# Shaping a nanobody against a DUF1573 protein

Our target was a DUF1573 domain-containing protein from Flavobacteriaceae, possibly a single domain of it: MKTYISIIIFMLAGLGTITAQNAAKFEFKAEVIDYGDIQKGSDGTQIFTFKNIGDSPLIIENVYSSCGCTVPTWTKSAVAPGKSGEIKVKYDTDIVGPIRRTITIYSNADESPKAIKIKGRVMEPIN

Our starting binder was this nanobody: QVQLQESGGGLVQAGGSLRLSCAASGNTSSIRIMGWYRQAPGKEREFVAAIFRSGTPAYADSVKGRFTISRDNAKNTVYLQMNSLKPEDTAVYYCASNNGEYWGQGTQVTVSS

Here is the predicted structure of the unmutated complex.
């Protein structure tokens, strides 16, 4: 007597991408950049590099700094999943004294707003 | 829950224009960004344009300068003005909210040469 086991395979909704996990997501190489001690008039440019580790295009809406002494520019195009973008910050190194600024990023990422920071000190020239 | 309804697709000759609309209903206060994706036969779905609630737009490189996305927040409606249409723009255009959390049913755009 043969026993037949009829396996009824239910078609599961194994749709592997229809979830709340479709958000874009920043992965910064560094979220704080320290200039250290730098001379007045030196190059104040620092670059924050990020990767989109989410499943949706990462789009930066706007980037603000805590003062006009710090000028951000950023990748304006959509950053596809797995690709990278940049936020460039130029500090006015004619301002002697401590550097302590927050750069605030508004985007479609899972964390928005997101803060990144610069720190350091602009020194007077010796002599 | 959010429901999205596209309209405005159709057949147009190369160099022509079309305007797509996407009306959102339901829990629309949760929508931070709305946009358009497209899928041509045999190809992956690709990003076209998106607009934040603030009115800040973003575009794919292939459509920049030809397409304009806009938003009427009072009507919860997003518009895609498509100018200088090319045969390679032929696709089903999908409205999406919050980067694909919710999708519309799609509207066909066909650009003949």
């Amino acid at each position: 007597m043969k026993t037949y086991i009829s396996i009824i395979i239910f078609m599961l909704a194994g749709l592997g991408t229809i979830t709340a996990q479709n958000a874009a997501k920043f992965e910064f190489k560094a979220e704080v950049i320290d200039y250290g001690d730098i001379q007045k008039g030196s190059d104040g440019t620092q670059i924050f590099t990020f990767k989109n580790i989410g499943d949706s295009p990462l789009i930066i809406e706007n980037v603000y700094s805590s003062c006009g002494c710090t000028v951000p520019t950023w990748t304006k195009s959509a950053v596809a999943p797995g690709k990278s973008g940049e936020i460039k910050v130029k500090y006015d190194t004619d301002i002697v004294g401590p550097i302590r600024r927050t750069i605030t990023i508004y985007s479609n990422a899972d964390e928005s707003p997101k803060a990144i920071k610069i720190k350091g000190r602009v020194m007077e020239p010796i002599n | 829950q959010v429901q999205l309804q596209e309209s405005g697709g159709g057949l147009v000759q190369a160099g022509g224009s079309l305007r797509l609309s996407c009306a959102a209903s339901g829990n629309t206060s949760s929508i931070r960004i709305m946009g358009w994706y497209r899928q041509a036969p045999g190809k992956e779905r690709e990003f076209v344009a998106a607009i934040f609630r603030s009115g800040t737009p973003a575009y794919a490189d292939s459509v920049k300068g030809r397409f304009t996305i806009s938003r009427d927040n009072a009507k919860n409606t997003v518009y895609l003005q498509m100018n200088s249409l090319k045969p390679e723009d032929t696709a089903v255009y999908y409205c999406a909210s919050n980067n694909g959390e919710y999708w519309g049913q799609g509207t066909q755009v066909t650009v003949s040469s």

Residues are numbered sequentially along each chain, not by an antibody scheme. All the structures were modeled, so please take every effect on binding as a prediction rather than a measurement.

Let's look at the site. It lay mostly in the target's loops, at N22 to A24, D55 to P57, I59, I60, K76 to A78 and N108, with E61 and S107 contributed by strands.

In the nanobody's CDR2, F52 rested against target I59, E61, S107 and N108. Binder S54 hydrogen-bonded to target E61, binder T56 leaned on that same glutamate, and binder A58 met target I59. Framework F47 covered target P57, I59 and A78. In CDR1, I33 touched target N108, while N99 in CDR3 hydrogen-bonded to target S56 and N108. Each variant was built on, and compared with, the best design so far, which I'll call the working design.

## 1. T56I

We began with T56I, which left predicted affinity about the same and was not kept. Isoleucine lay against target E61 just as threonine had, so a larger, fully nonpolar side chain brought no evident gain.

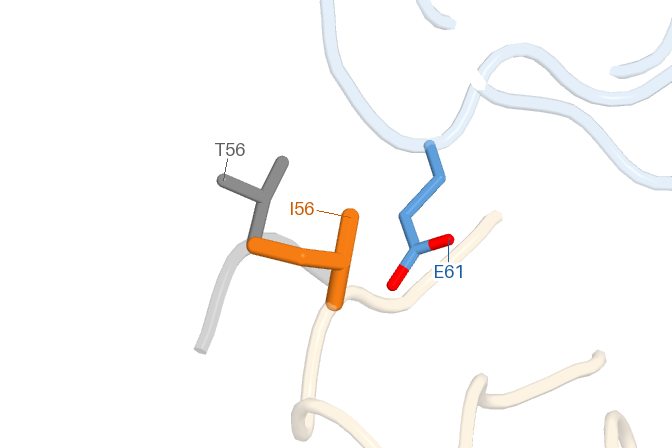
T56I beside target E61, with the old side chain in gray, the new one in orange and target residues in blue. Each close-up shows one of several predicted models, with close polar atoms joined by dashes; the text goes by what most predictions agree on, which may be fewer bonds.

## 2. T56V

T56V was predicted to strengthen binding, and it became the working design. Valine has nearly threonine's shape, with a methyl in place of the hydroxyl, and it kept the contact with target E61. Perhaps a compact nonpolar group suited the glutamate's carbon stem, although the contacts alone did not distinguish valine from isoleucine.

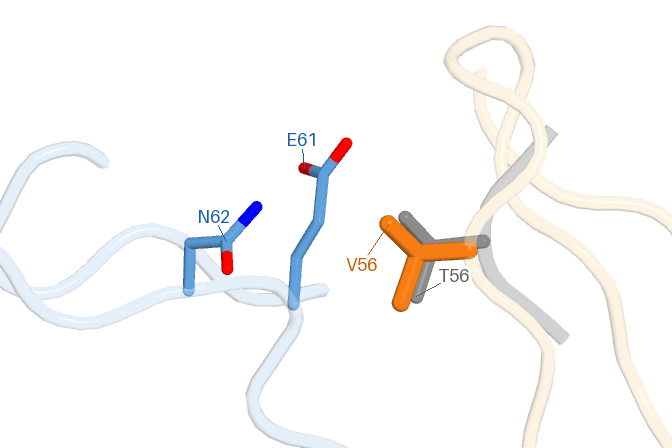
T56V with target E61 and N62.

## 3. N99T

N99T, in CDR3, came out level in the prediction, so N99 stayed. Threonine retained the backbone hydrogen bond to target S56, but gave up asparagine's packing against target S56 and N108 and its hydrogen bonding to the latter. Why those losses cost so little was unclear.

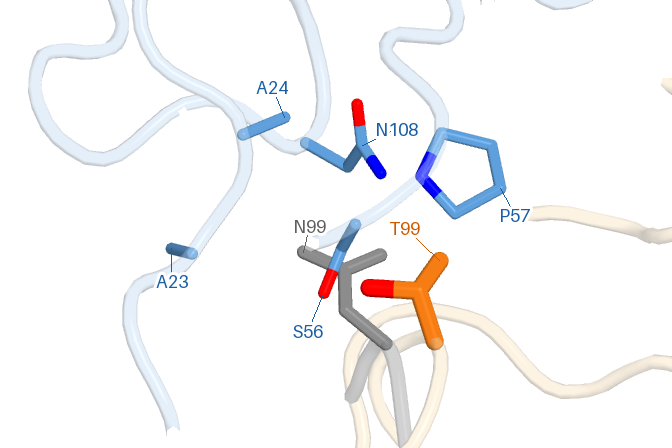
N99T among target A23, A24, S56, P57 and N108.

## 4. A58Q and N99Q

With A58Q and N99Q, the nanobody was far less likely to bind, by the model. Binder A58 had sat against target I59, and binder N99 had linked target S56 and N108. The variant could not be placed reliably, leaving its contacts unknown. Either longer side chain might have crowded the interface.

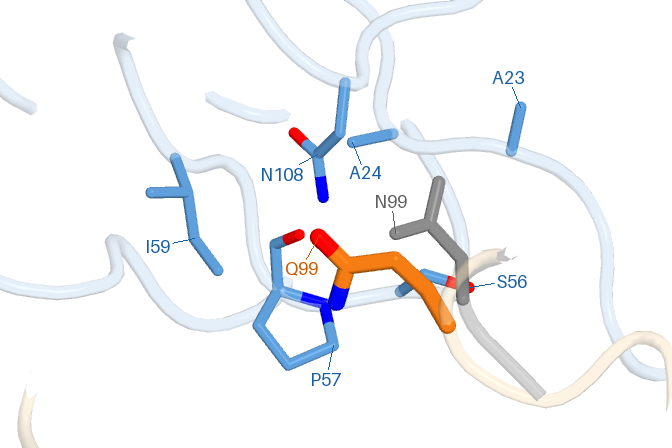
N99Q, laid onto the earlier design's pose, near target S56, P57, I59 and N108.

## 5. R32V and F52R

Combining R32V with F52R made predicted affinity fall sharply. In the working design, R32 of CDR1 hydrogen-bonded to the backbone of target S107 and A109 and lay against N108. Valine cannot make those side-chain bonds, while arginine at binder position 52 put a charge where a ring had covered target I59. No dependable pose emerged, and either mutation could have been responsible.

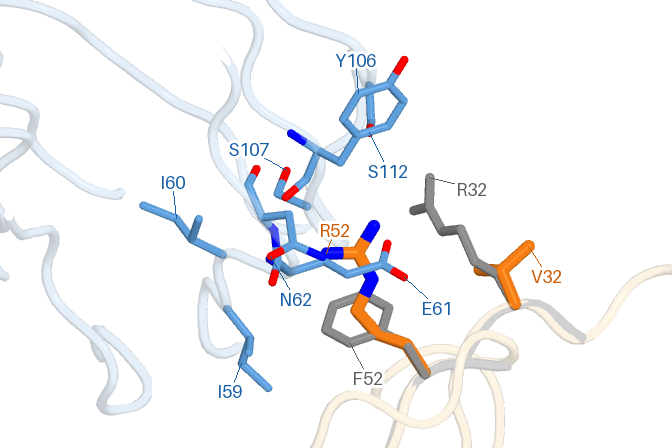
F52R and R32V, laid onto the earlier design's pose, near target I59, E61, Y106 and S107.

## 6. S54A and Y59W

The pair S54A and Y59W was expected to hurt binding. Alanine lost serine's hydrogen bond to target E61 and only grazed that residue. Tryptophan, like tyrosine before it, hardly reached target S77 and A78. The missing hydroxyl seemed the likelier cause, though neither mutation was tested alone.

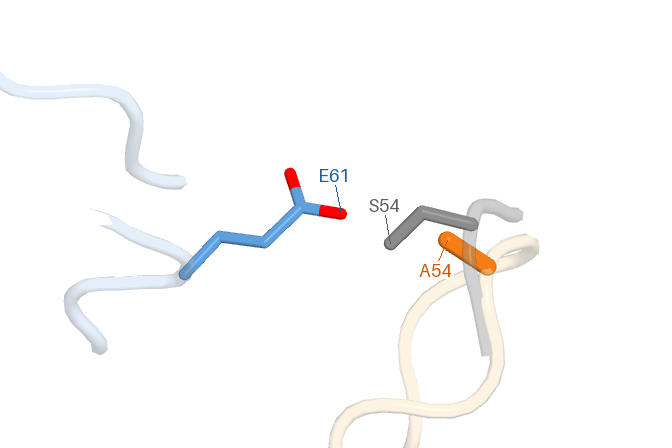
S54A next to target E61.

## 7. I33Y and F52I

I33Y with F52I came out far behind in the prediction, without a trustworthy pose. Binder I33 had rested on target N108, and tyrosine may have been too bulky there. Isoleucine kept binder position 52 hydrophobic, but lacked the flat ring that had spanned target I59, E61, S107 and N108.

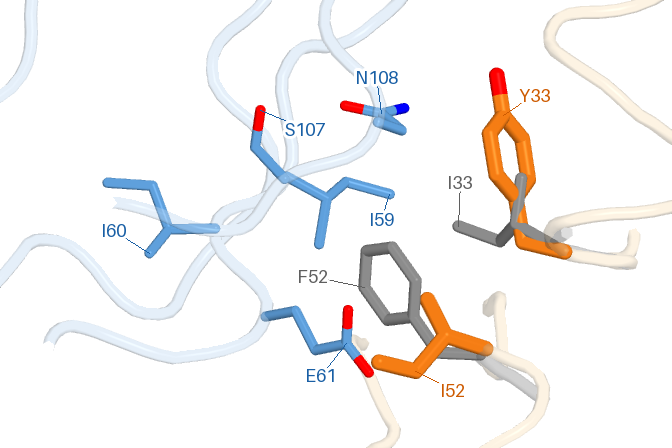
F52I and I33Y, laid onto the earlier design's pose, with target I59, E61, S107 and N108.

## 8. V56Q and Y59E

Together, V56Q and Y59E were predicted to weaken binding. Glutamine still lay against target E61, while the new glutamate lost tyrosine's faint contact with target S77 and A78. A flexible, polar side chain may have fitted binder position 56 less well than valine, but the effects could not be separated.

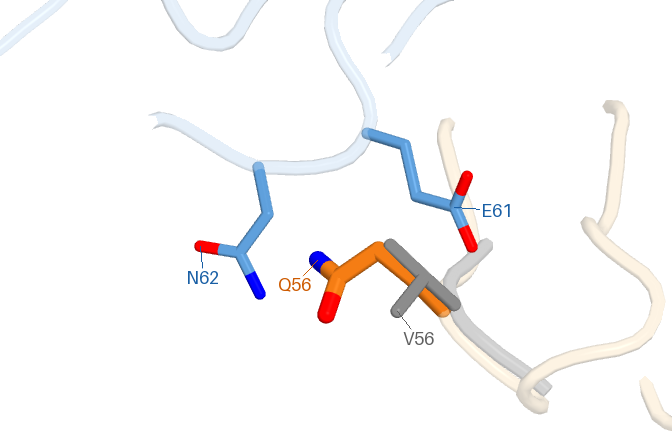
V56Q beside target E61 and N62.

## 9. R32V and F52L

R32V paired with F52L left the nanobody much less likely to bind, by the model, and no clear binding arrangement was found. Valine removed the group that had bonded to the backbone of target S107 and A109. Leucine offered a smaller, nonaromatic surface in place of the ring on target I59. Either loss could have mattered.

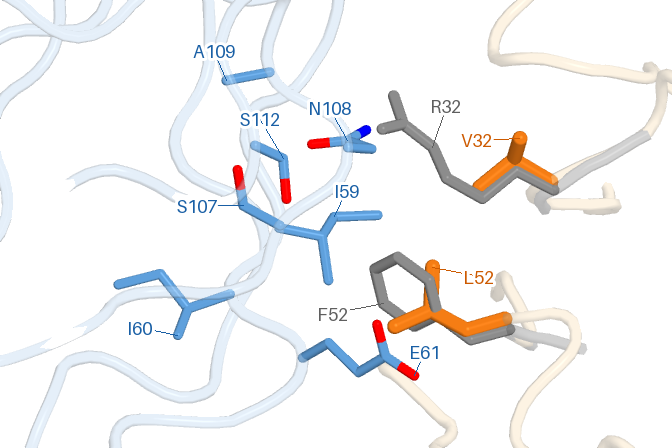
F52L and R32V, laid onto the earlier design's pose, near target I59, E61, S107 and A109.

## 10. V56S

With V56S alone, predicted affinity fell steeply. The binder's new serine made a hydrogen bond to the backbone of target E61, replacing valine's packing against that residue. Notice that a new hydrogen bond need not be a gain, since its partners must give up water. Threonine, isoleucine and valine all fared better here, suggesting that packing by a branched side chain mattered more.

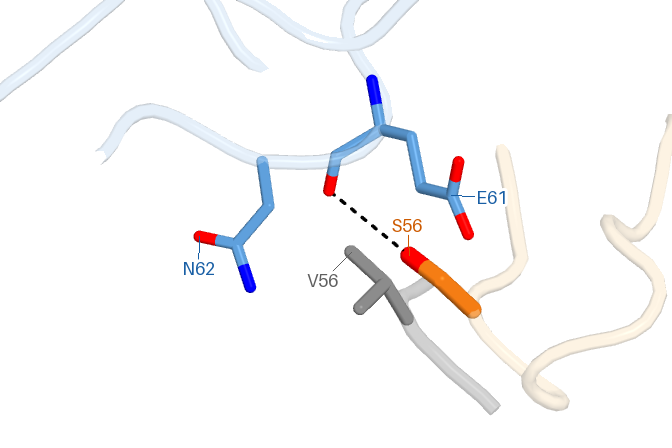
V56S with target E61 and N62.

## 11. R32L and F52L

R32L and F52L were expected to hurt binding badly, and the model could not settle on a pose. Leucine at binder position 32 was larger than the valine tried earlier, but equally unable to reproduce arginine's bonds to the target backbone. The binder's F52 ring was also gone, so the cause remained ambiguous.

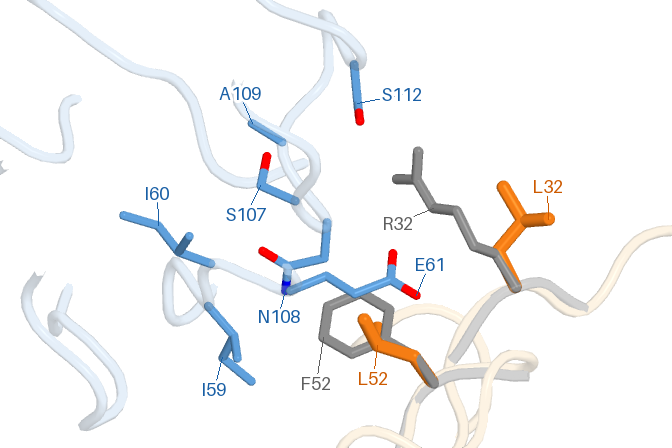
F52L and R32L, laid onto the earlier design's pose, near target I59, E61, S107 and A109.

## 12. S54N

S54N was predicted to weaken binding greatly. Locally, little explained it: asparagine preserved serine's hydrogen bonding to target E61 and added packing there. Over in CDR3, however, binder N99 lost its backbone hydrogen bond to target S56. Accommodating the amide may have shifted the nanobody at the expense of another loop.

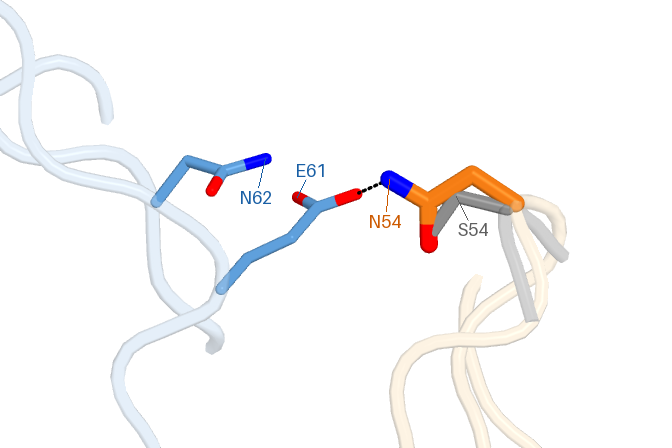
S54N near target E61 and N62, with the old binder laid onto the new pose.

## 13. S54T and G100Q

With S54T and G100Q, predicted affinity rose, and both mutations joined the working design. Threonine kept the hydrogen bond to target E61 and also nestled against it. In CDR3, glycine had merely brushed target Q21, whereas glutamine hydrogen-bonded to target S56 and the backbone of D55. Both changes plausibly helped, but neither could claim the credit alone.

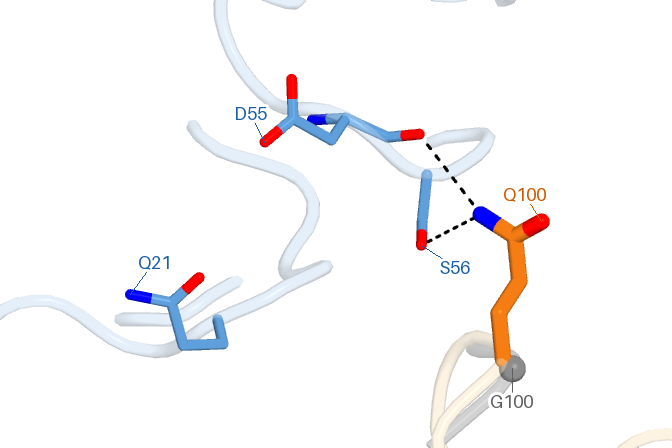
G100Q with target Q21, D55 and S56.

## 14. R32L and F52E

R32L with F52E came out far behind the new working design in the prediction, and its placement was uncertain. By now, binder R32 formed a salt bridge with target E61 and a hydrogen bond to the backbone of S107. Leucine could supply neither, and glutamate at binder position 52 may also have been repelled by target E61.

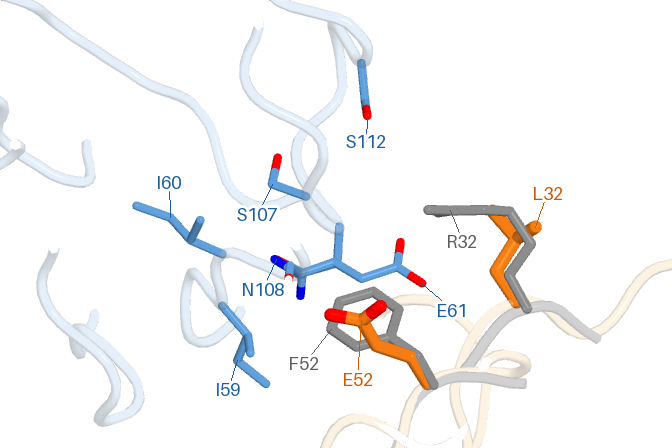
F52E and R32L, laid onto the earlier design's pose, near target I59, E61, S107 and N108.

## 15. F52L

F52L by itself made binding far less likely, by the model. Even with binder R32 intact, no reliable pose remained. This variant isolated position 52: hydrophobic character was apparently not enough, and the broad ring was probably needed to cover target I59, E61, S107 and N108 together.

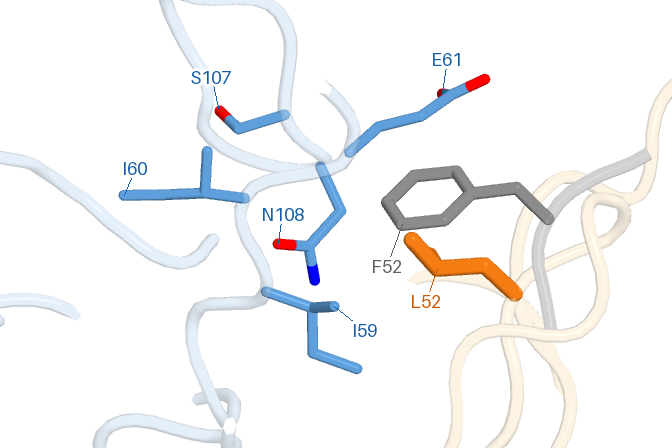
F52L among target I59, I60, E61, S107 and N108.

## 16. Q100Y

Q100Y brought a large fall in predicted affinity. Tyrosine leaned on target S56 but lost glutamine's hydrogen bonds to that residue and the D55 backbone. Next door, binder N99 lost its packing against target S56 and its hydrogen bonding to N108. The bulky ring seemed to have disturbed how CDR3 sat.

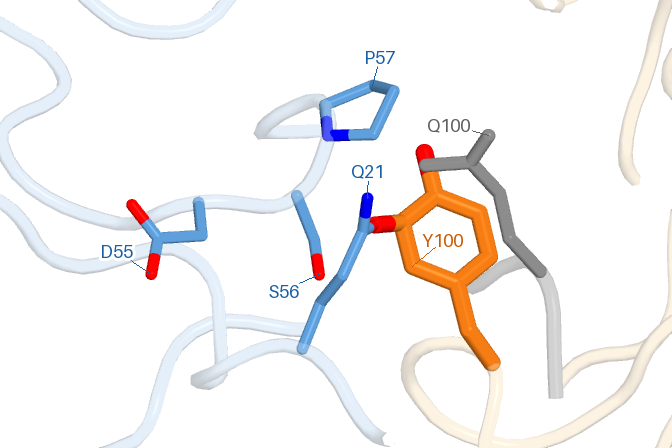
Q100Y near target Q21, D55, S56 and P57.

## 17. Y59I and Q100N

Y59I plus Q100N came out behind in the prediction. The binder's new isoleucine had no consistent target contact, though tyrosine had offered little. Asparagine only skimmed target Q21, S56 and P57. Being a methylene shorter than glutamine, it probably could not reach the same hydrogen-bond partners, which made it the likelier cause.

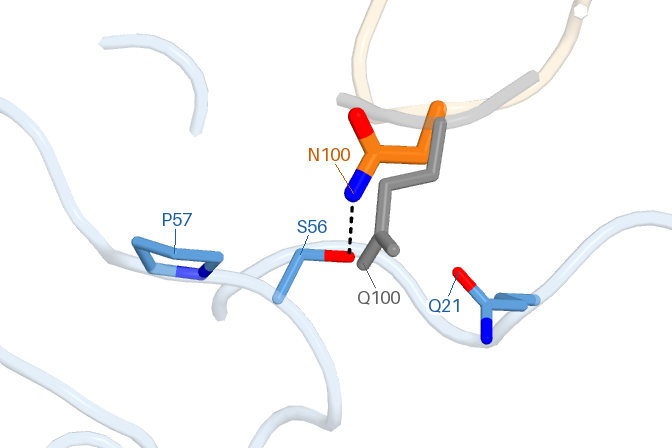
Q100N near target Q21, S56 and P57, with the old binder laid onto the new pose.

## 18. I33T and F52Q

I33T and F52Q were predicted to weaken binding severely, and gave no credible pose. Binder I33 by now made only glancing contact with target I59 and N108, while binder F52 still covered its patch. Given the result for F52L alone, losing the ring could have been enough.

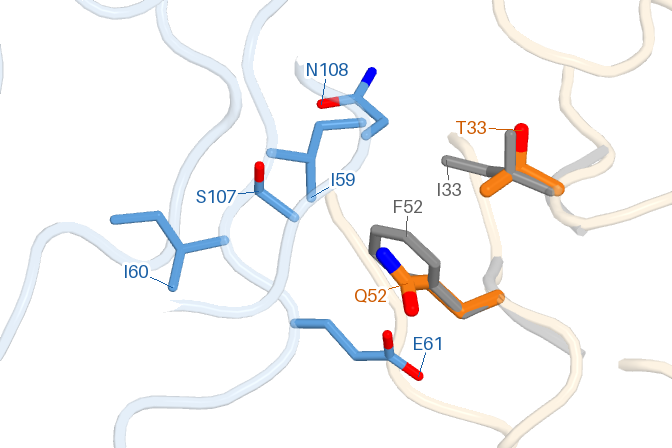
F52Q and I33T, laid onto the earlier design's pose, with target I59, E61, S107 and N108.

## 19. I33L and Y59E

I33L with Y59E was expected to help binding, and both were kept. Leucine settled against target N108, which isoleucine had only brushed, although binder N99 stopped packing there. Glutamate, like tyrosine, scarcely met target S77 and A78. Leucine's different branching offered the more apparent explanation, but no variant isolated it.

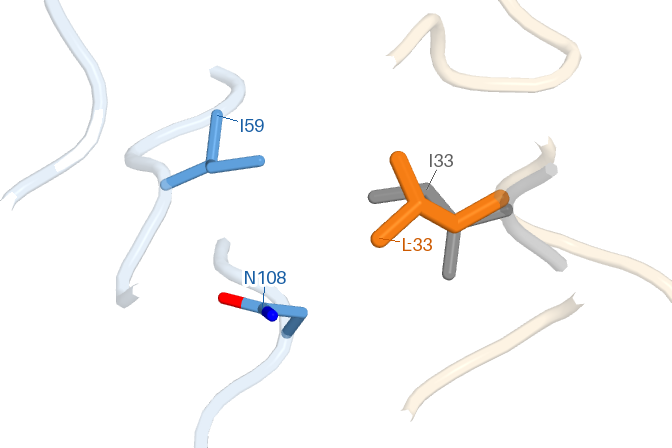
I33L beside target I59 and N108.

## What this target wants from a binder

The best design overall carried I33L, S54T, T56V, Y59E and G100Q. It came out far ahead of the start in the prediction, with a confidently modeled interface.

Here is its sequence: QVQLQESGGGLVQAGGSLRLSCAASGNTSSIRLMGWYRQAPGKEREFVAAIFRTGVPAEADSVKGRFTISRDNAKNTVYLQMNSLKPEDTAVYYCASNNQEYWGQGTQVTVSS

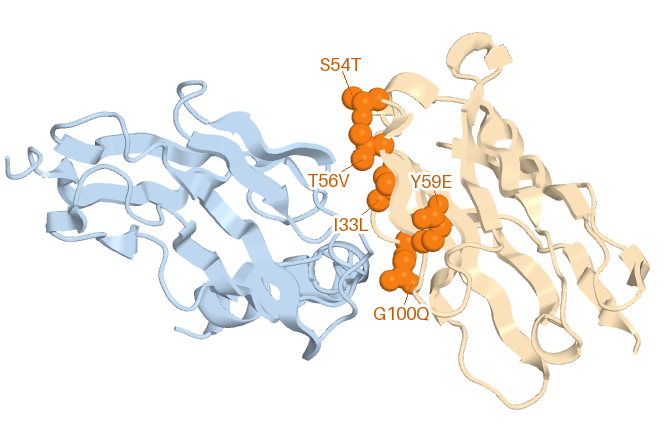
The whole final complex, with the target in pale blue, the binder in pale orange and side chains that differ from the start as orange spheres.

So what should we take away? Above all, the predictions favored phenylalanine at binder position 52, spread across target I59, E61, S107 and N108. Every variant that replaced it lost a reliable pose. Around target E61, they favored a small hydroxyl-bearing residue at binder position 54 and compact, branched valine at 56.

In CDR3, they favored glutamine at 100, long enough to hydrogen-bond to target D55 and S56. Binder N99 ended up against target N22, A23 and S56 and bonded to N108, though threonine had been tolerated earlier. Leucine at binder position 33 appeared to suit target N108, while binder position 59 stayed peripheral. Binder F47 and A58 covered the nonpolar patch around target I59 and A78. F47 was never varied, and A58 and R32 never alone, so keeping them is a matter of caution.

Finally, the predictions argued against serine at binder position 56, asparagine at 54 and tyrosine at 100. Each made a new local contact, yet each gave up others, and predicted affinity fell sharply.